Client: The target is a helix-turn-helix protein from Sphingobacteriaceae.

Target sequence: MIWKNSAHLGEYIRAKREELEISQQAVAFALGMSQPAYSKIERGETEVKASQLYKIAAYLSLSIYDLLPEASQAM

Starting nanobody, numbered sequentially along the chain: EVQLVESGGGLVQAGGSLRLSCAASGRTSGINLRGWFRQAPGKERTFVARITWSDGSTYYADSVKGRFTISRDNAKNTVYLQMNSLKPEDTAIYYCAALVRPSATRLKLYWGQGTQVTVSS

The predicted pose of the binder on its target:
């Protein structure tokens, strides 16, 4: 019933990054963006591009399908 | 265990140029993303430029595109930042950075000590 949205996606990403003890600045550098801009992604304040999602998944050892809205519906 | 040493900073007139160098030593194998950040007085450290060591591809902050060029010398294990058309707004401490995995569960930026760049009007 409840769909993933930018806030849920951002919170999930933040939780996984924190679990791995990876800083926002390190992820932002890997993505080629400022740390404040990346922080907005984790707070759900900006939309995430598909290219960014693939990179985030790679750095956090996640399947891209864990980050897509439709993946949470499949179950 | 990786050491990054910056050089080439100084005082320069607006419109001038400087070339920064960052020599890496220690455990540098496998470090694929290297770059530059800068910190202006009273502000947070911000991204400037990144180079991918394996293929030489580059990425720049919008504020420096067309004026700054990042490059590498594999034999010297050194990354460079050529800064042209400098403006007073470019005044900052410039930090060399390398993205490192110290362990299987960590991803960390390692930093040099910084080099001061001052652009007078």
């Amino acid at each position: 019933m409840i769909w993933k949205n930018s806030a849920h996606l951002g919170e999930y990403i933040r939780a996984k990054r924190e679990e791995l003890e990876i800083s926002q600045q390190a992820v932002a550098f890997a993505l080629g963006m400022s740390q404040p801009a990346y922080s907005k992604i984790e707070r759900g304040e900006t939309e995430v591009k598909a290219s960014q999602l693939y990179k985030i998944a790679a750095y956090l050892s996640l399947s891209i399908y864990d980050l897509l809205p439709e993946a949470s519906q499949a179950m | 265990e990786v050491q990054l040493v910056e050089s080439g900073g100084g005082l320069v007139q607006a419109g001038g140029s400087l070339r920064l160098s960052c020599a890496a030593s220690g455990r540098t194998s496998g470090i694929n993303l290297r770059g530059w950040f800068r910190q202006a007085p009273g502000k947070e450290r911000t991204f400037v430029a990144r180079i991918t060591w394996s293929d030489g591809s580059t990425y720049y902050a919008d504020s420096v595109k067309g004026r700054f060029t990042i490059s590498r010398d594999n034999a010297k294990n050194t990354v460079y930042l050529q800064m042209n058309s400098l403006k007073p707004e470019d005044t900052a401490i410039y930090y060399c950075a390398a993205l490192v995995r110290p362990s299987a569960t960590r991803l960390k930026l390692y930093w040099g000590q910084g080099t001061q760049v001052t652009v007078s009007s």

Consultant: Every structure and binding outcome here is a computed prediction rather than a measurement.

Client: The binder's Arg101, in CDR3, grazes the target's Tyr59. Is this binder improved by Arg101Tyr?

Consultant: It appears not; predicted binding worsens. The variant has no reliable docked pose, so its contacts are unknown. A rigid ring may fit poorly where a flexible, charged chain sat.

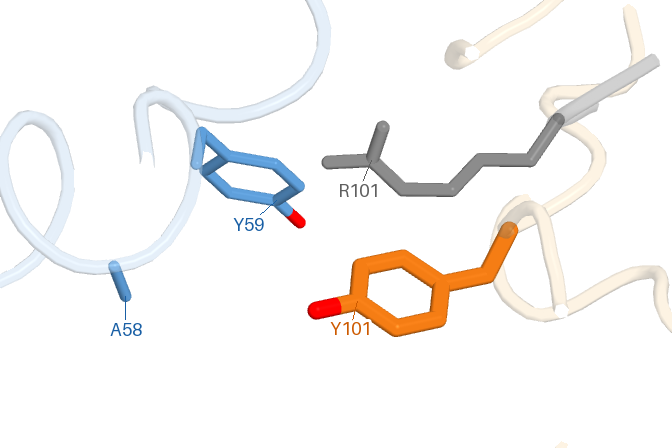
Arg101Tyr is overlaid on the baseline pose beside target Ala58 and Tyr59, with the old side chain gray, the new one orange and target residues blue. Throughout, dashed lines are the polar contacts of just the one model drawn; only those that persist from model to model count as bonds in the text.

Client: The binder's Arg34, in CDR1, brushes the target's Phe29. Should I expect Arg34Met to boost binding?

Consultant: No, expect essentially no change, so the baseline stays. Methionine brushes Phe29 just as lightly. Elsewhere, binder Asn32 hydrogen-bonds to target Tyr59, binder Phe47 meets target Gly32, and binder Arg50 nears the similarly charged target Lys55. These shifts may offset one another.

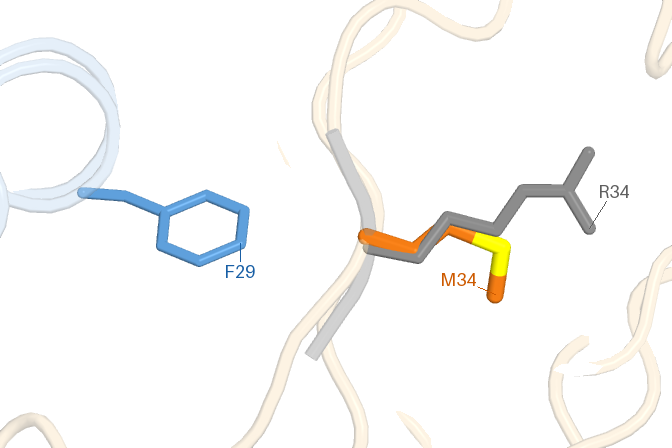
Arg34Met is shown beside target Phe29.

Client: The binder's Arg34 and Gly35 both sit at the edge of target Phe29. Is binding better after Arg34Lys + Gly35Val, or not?

Consultant: Not. It's predicted to be worse, with no dependable pose. Lysine keeps the charge, while valine adds branched bulk where there was no side chain. Crowding is plausible, but the pair doesn't reveal which edit is responsible.

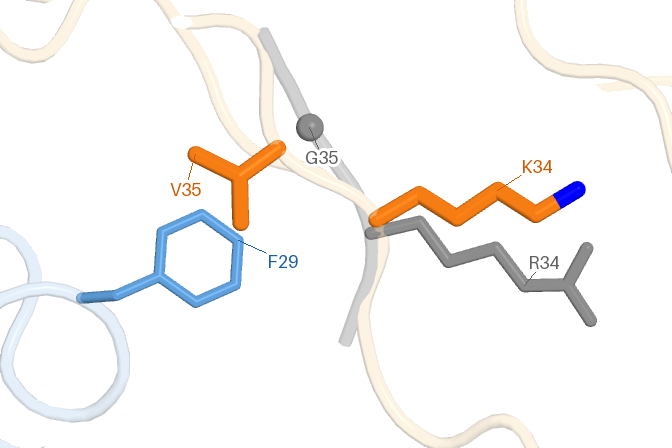
Arg34Lys + Gly35Val is overlaid on the baseline pose near target Phe29.

Client: The binder's Arg50, in CDR2, lies against target Phe29 and hydrogen-bonds to the backbone of Phe29 and Ala30. Would you keep the Arg50Trp variant or drop it?

Consultant: Drop it; predicted binding suffers, and the placement becomes uncertain. Arginine can offer several hydrogen bonds to backbone carbonyls near a helix end, which tryptophan probably cannot reproduce.

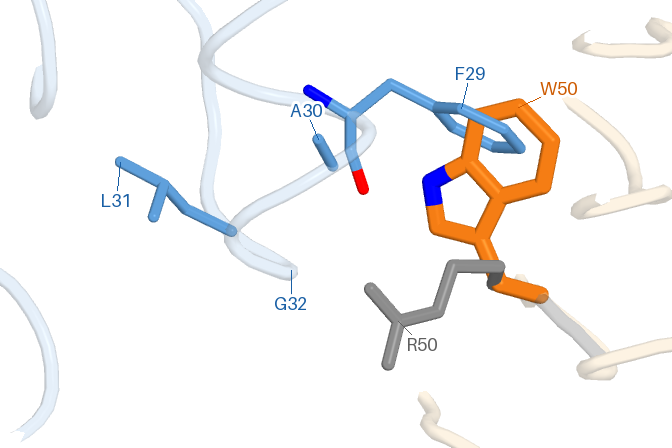
Arg50Trp is overlaid on the baseline pose beside target Phe29, Ala30, Leu31 and Gly32.

Client: The binder's Thr105, in CDR3, just reaches target Leu20. State how Thr105Val alters the interaction.

Consultant: It leaves the predicted interaction about the same, and isn't carried forward. Valine trades a hydroxyl for a methyl and rests more fully against Leu20, but that extra nonpolar contact seems too small to matter.

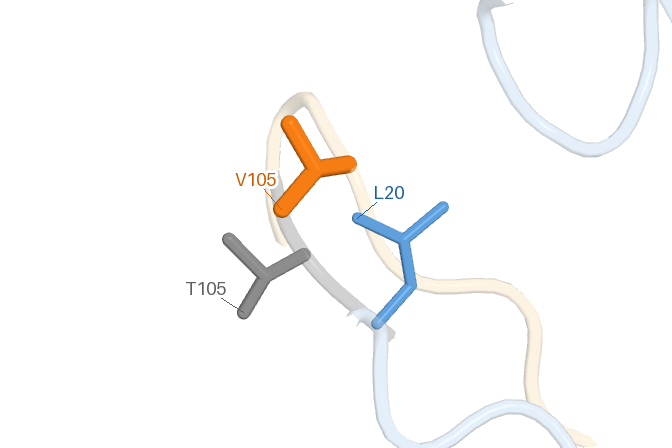
Thr105Val is shown beside target Leu20.

Client: The binder's Lys108, also in CDR3, has no lasting contact with the target. Would Lys108Glu hurt how this binder sticks?

Consultant: No, it should help, actually, and this becomes the baseline. Glutamate makes no lasting contact either, so the contacts don't explain the predicted gain. The charge reversal might act indirectly, through the loop's shape.

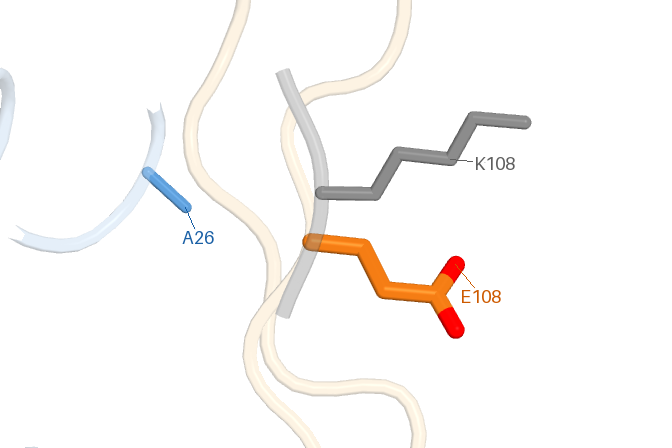
Lys108Glu is shown with target Ala26.

Client: The binder's Gly35 skims target Phe29. Is this binder improved by Gly35Ser?

Consultant: It appears not; predicted binding worsens sharply, and no convincing pose emerges. Both variants that add a side chain here fare poorly, suggesting that glycine leaves room for Phe29 or permits a necessary backbone shape.

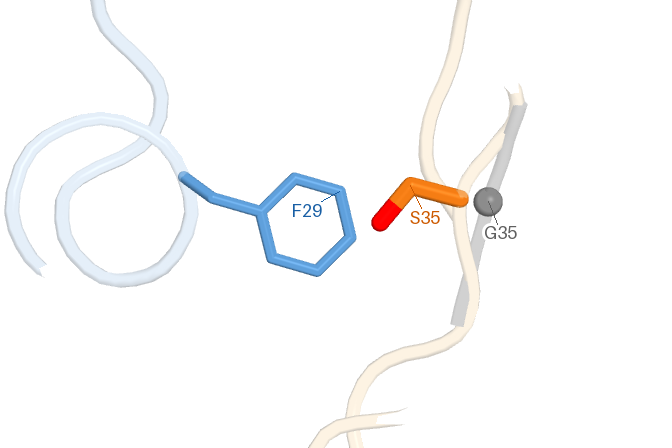
Gly35Ser is overlaid on the baseline pose near target Phe29.

Client: The binder's Arg50 bonds to the backbone of target Phe29 and Ala30. Should I expect Arg50Thr to boost binding?

Consultant: No, expect a decline. The complex has no trustworthy pose. Threonine is probably too short to reach that backbone, and since bulky tryptophan also loses ground, arginine's combination of reach and hydrogen bonding seems to matter.

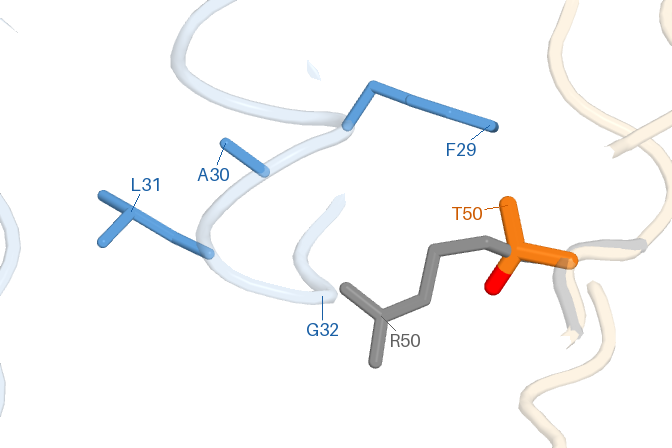
Arg50Thr is overlaid on the baseline pose beside target Phe29, Ala30, Leu31 and Gly32.

Client: The binder's Ser57, in CDR2, makes no stable contact, while its Leu109, in CDR3, lies against target Gln25, Ala26 and Phe29. Is binding better after Ser57Glu + Leu109Phe, or not?

Consultant: Better, yes, and by a large predicted margin, so both join the baseline. Phe109 covers the same residues, and Glu57 has no stable contact in this model. Binder Arg101 gains a hydrogen bond to target Ser61, binder Leu107 meets target Ala26, and binder Tyr59 moves its hydrogen bond from the backbone of target Gly32 to that of Ser34. The larger ring may fill the helix face better, though neither edit is tested alone.

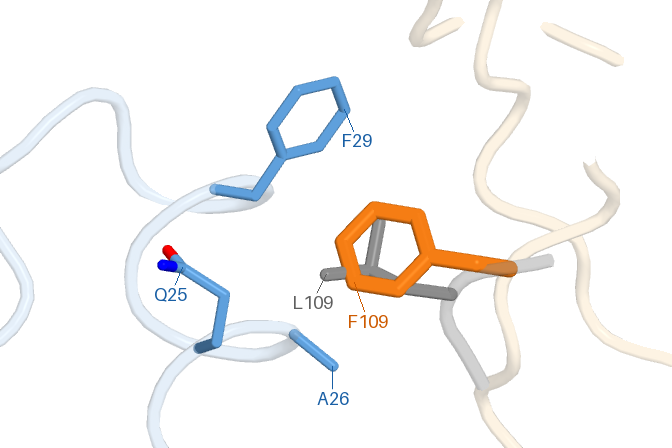
Leu109Phe is shown against target Gln25, Ala26 and Phe29.

Client: The binder's Leu33, in CDR1, rests on target Phe29 and Ala30. Would you keep the Leu33Gly variant or drop it?

Consultant: Drop it; predicted binding suffers badly, with no reliable pose. Removing the side chain probably uncovers a hydrophobic patch and may loosen the loop.

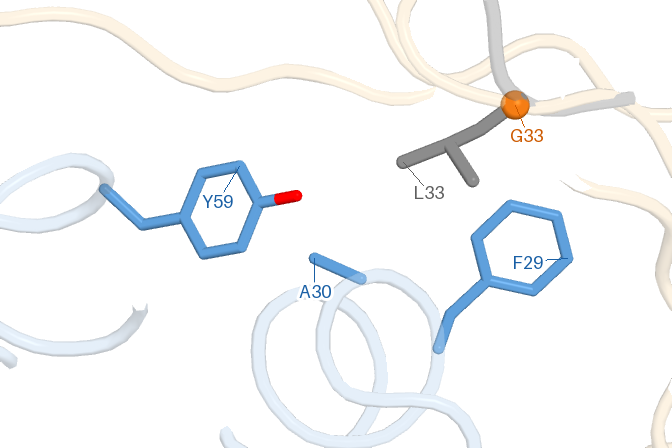
Leu33Gly is shown with target Phe29, Ala30 and Tyr59.

Client: The binder's Arg101 now lies along target Tyr59, hydrogen-bonding to Ser61 and the backbone of Ala58 and Tyr59. State how Arg101Gln alters the interaction.

Consultant: The predicted interaction is greatly diminished, and the docking becomes uncertain. Glutamine is shorter and neutral. Like tyrosine, it probably cannot match arginine's spread of hydrogen-bond donors at this helix end.

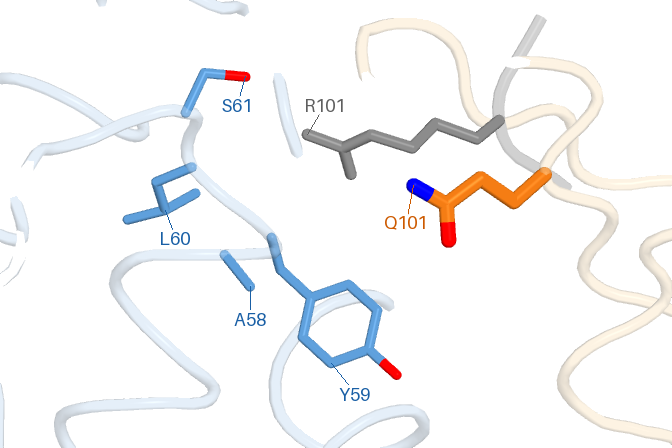
Arg101Gln is overlaid on the baseline pose beside target Ala58, Tyr59, Leu60 and Ser61.

Client: The binder's Leu99, in CDR3, nestles against target Ala26, Phe29 and Ala30. Would Leu99Phe hurt how this binder sticks?

Consultant: Yes, it's predicted to hurt a great deal, leaving no credible pose. Both side chains are hydrophobic, so shape is the likely problem: a broad ring may not fit the space leucine fills.

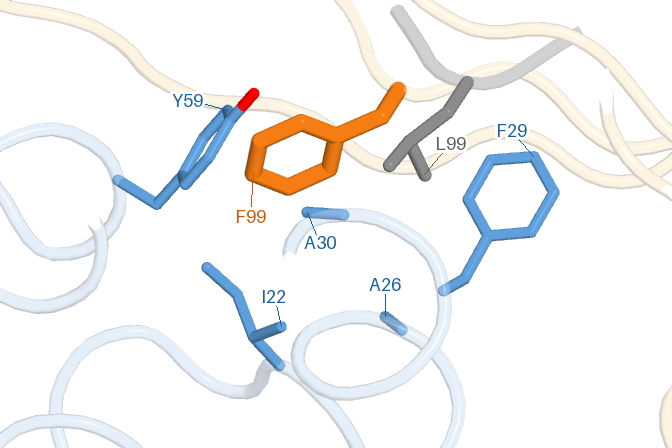
Leu99Phe is shown with target Ile22, Ala26, Phe29, Ala30 and Tyr59.

Client: The binder's Arg34 grazes target Phe29, and its Thr105 now sits against target Leu20. Is this binder improved by Arg34Val + Thr105Ala?

Consultant: It appears not; predicted binding worsens markedly. Val34 still grazes Phe29, while Ala105 only skims target Leu20 and Ser61. Binder Asn32 bonds to and rests against target Tyr59, and binder Arg50 approaches target Lys55. Binder Tyr59 loses target Met33 and Ser34, and binder Leu107 loses target Ala26. The fit seems to shift broadly, and neither edit can be singled out.

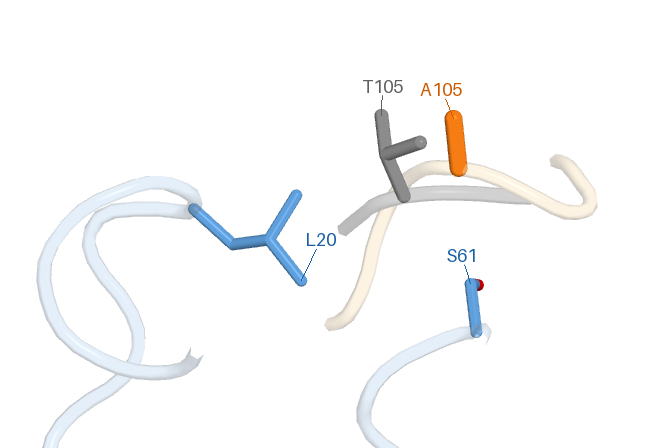
Thr105Ala is shown beside target Leu20 and Ser61.

Client: The binder's own Tyr59, in CDR2, covers target Gly32 and Met33 and hydrogen-bonds to the Ser34 backbone. Should I expect Tyr59Ala to boost binding?

Consultant: Yes, a boost is likely, and this becomes the baseline. Ala59 touches only Gly32, but the binder's framework Phe47 now lies against target Gly32, Met33 and Ser34. Removing the tyrosine ring may let this loop settle onto Phe47, apparently outweighing the lost bonds, including binder Arg50's to the target Phe29 backbone.

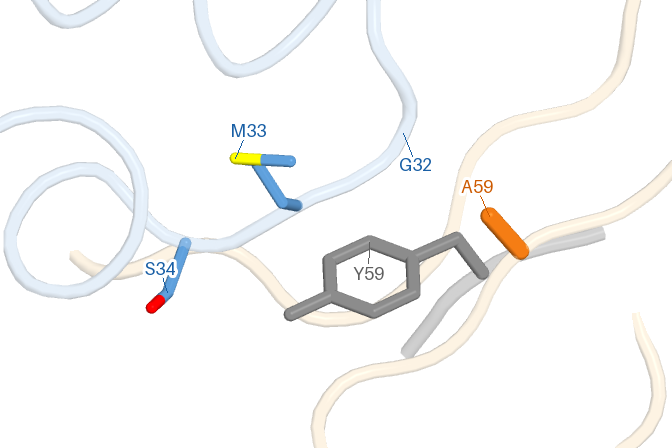
Tyr59Ala is shown beside target Gly32, Met33 and Ser34.

Client: The binder's Arg34 still brushes target Phe29, and its Ser103, in CDR3, has no persistent contact. Is binding better after Arg34Met + Ser103Arg, or not?

Consultant: Not. It's predicted to be much worse. Met34 brushes Phe29, and Arg103 finds no steady partner. Binder Asn32 and Leu99 engage target Tyr59, and binder Ala97 meets Phe29. However, binder Phe47 loses target Ser34, binder Ala104 loses its backbone hydrogen bond to target Ser61, and binder Thr105 leaves target Leu20. Arg103 may disturb CDR3, since Arg34Met alone is neutral, but that comparison uses an earlier baseline.

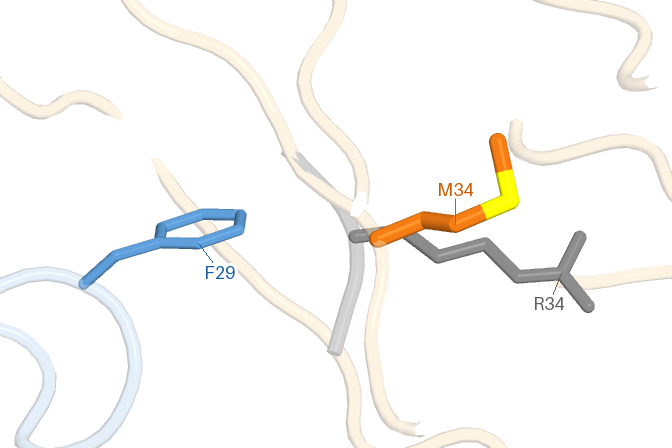
Arg34Met is shown near target Phe29.

Client: The binder's Arg50 lies against target Phe29 and Gly32, bonds to the Ala30 backbone and sits near Lys55. The binder's Glu57 now forms a salt bridge with that lysine. Would you keep the Arg50Ala + Glu57Tyr variant or drop it?

Consultant: Drop it; predicted binding suffers severely, and no clear pose remains. Any relief from separating two positive charges is probably outweighed by giving up the hydrogen bond, packing and salt bridge. Each edit's share is unknown.

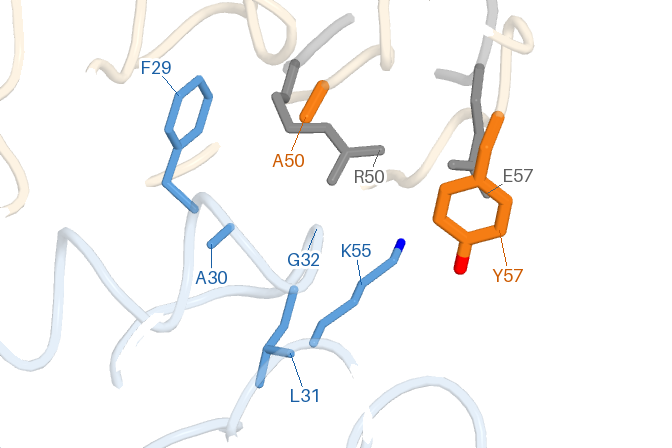
Arg50Ala + Glu57Tyr is overlaid on the baseline pose beside target Phe29, Ala30, Leu31, Gly32 and Lys55.

Client: On this baseline, the binder's Leu33 contacts target Phe29, Ala30 and Tyr59. State how Leu33Gly alters the interaction here.

Consultant: The predicted interaction is strongly diminished. Gly33 barely reaches Phe29, and binder Arg101 loses its bonds to target Ala58 and Ser61. Binder Asn32 and Arg50 gain hydrogen bonds to target Tyr59 and the Phe29 backbone, respectively, without making up the loss. Leucine seems to supply packing that also supports neighboring contacts.

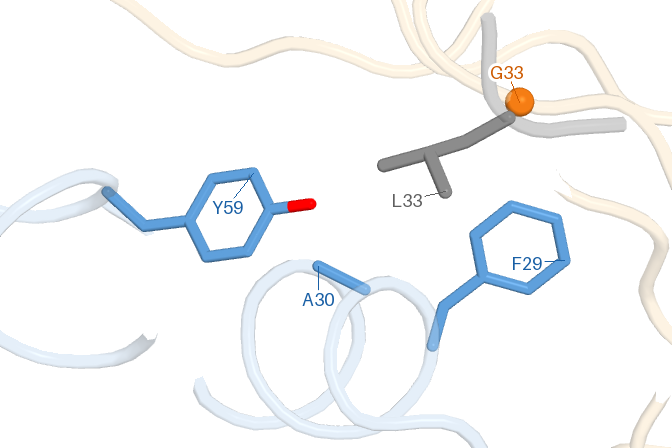
Leu33Gly is shown with target Phe29, Ala30 and Tyr59.

Client: Which design comes out best overall?

Consultant: The one carrying Ser57Glu + Tyr59Ala + Lys108Glu + Leu109Phe. It is predicted to bind far better than the start, with moderate confidence in the modeled interface.

Final sequence: EVQLVESGGGLVQAGGSLRLSCAASGRTSGINLRGWFRQAPGKERTFVARITWSDGETAYADSVKGRFTISRDNAKNTVYLQMNSLKPEDTAIYYCAALVRPSATRLEFYWGQGTQVTVSS

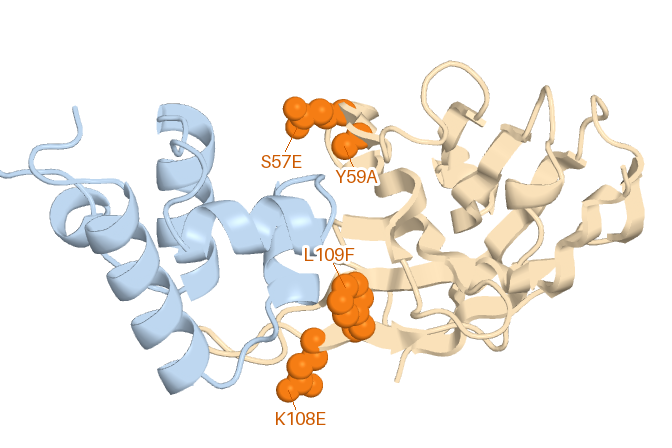
The final complex shows the target in pale blue, the binder in pale orange and the side chains that differ from the start as orange spheres.

Client: What does this target want from a binder?

Consultant: The predictions favor a fitted hydrophobic surface around the target's Phe29 and its helix neighbors Gln25, Ala26 and Ala30. The binder supplies it with leucines at 33, 99 and 107 and phenylalanines at 37, 47 and 109, although Phe109's benefit appears only alongside Glu57.

Around that core, they favor binder arginines at 50 and 101, bonding to the target's backbone at Ala30 and at Ala58 and Tyr59, respectively. Binder Glu57 pairs with target Lys55, and a small residue at binder position 59 seems to let Phe47 meet the target's Gly32 to Ser34 loop. Glutamate is preferred to lysine at binder position 108, for reasons the contacts don't reveal.

On the binder, the predictions argue against replacing either of those arginines, adding a side chain at Gly35, stripping Leu33 or enlarging Leu99 to a ring.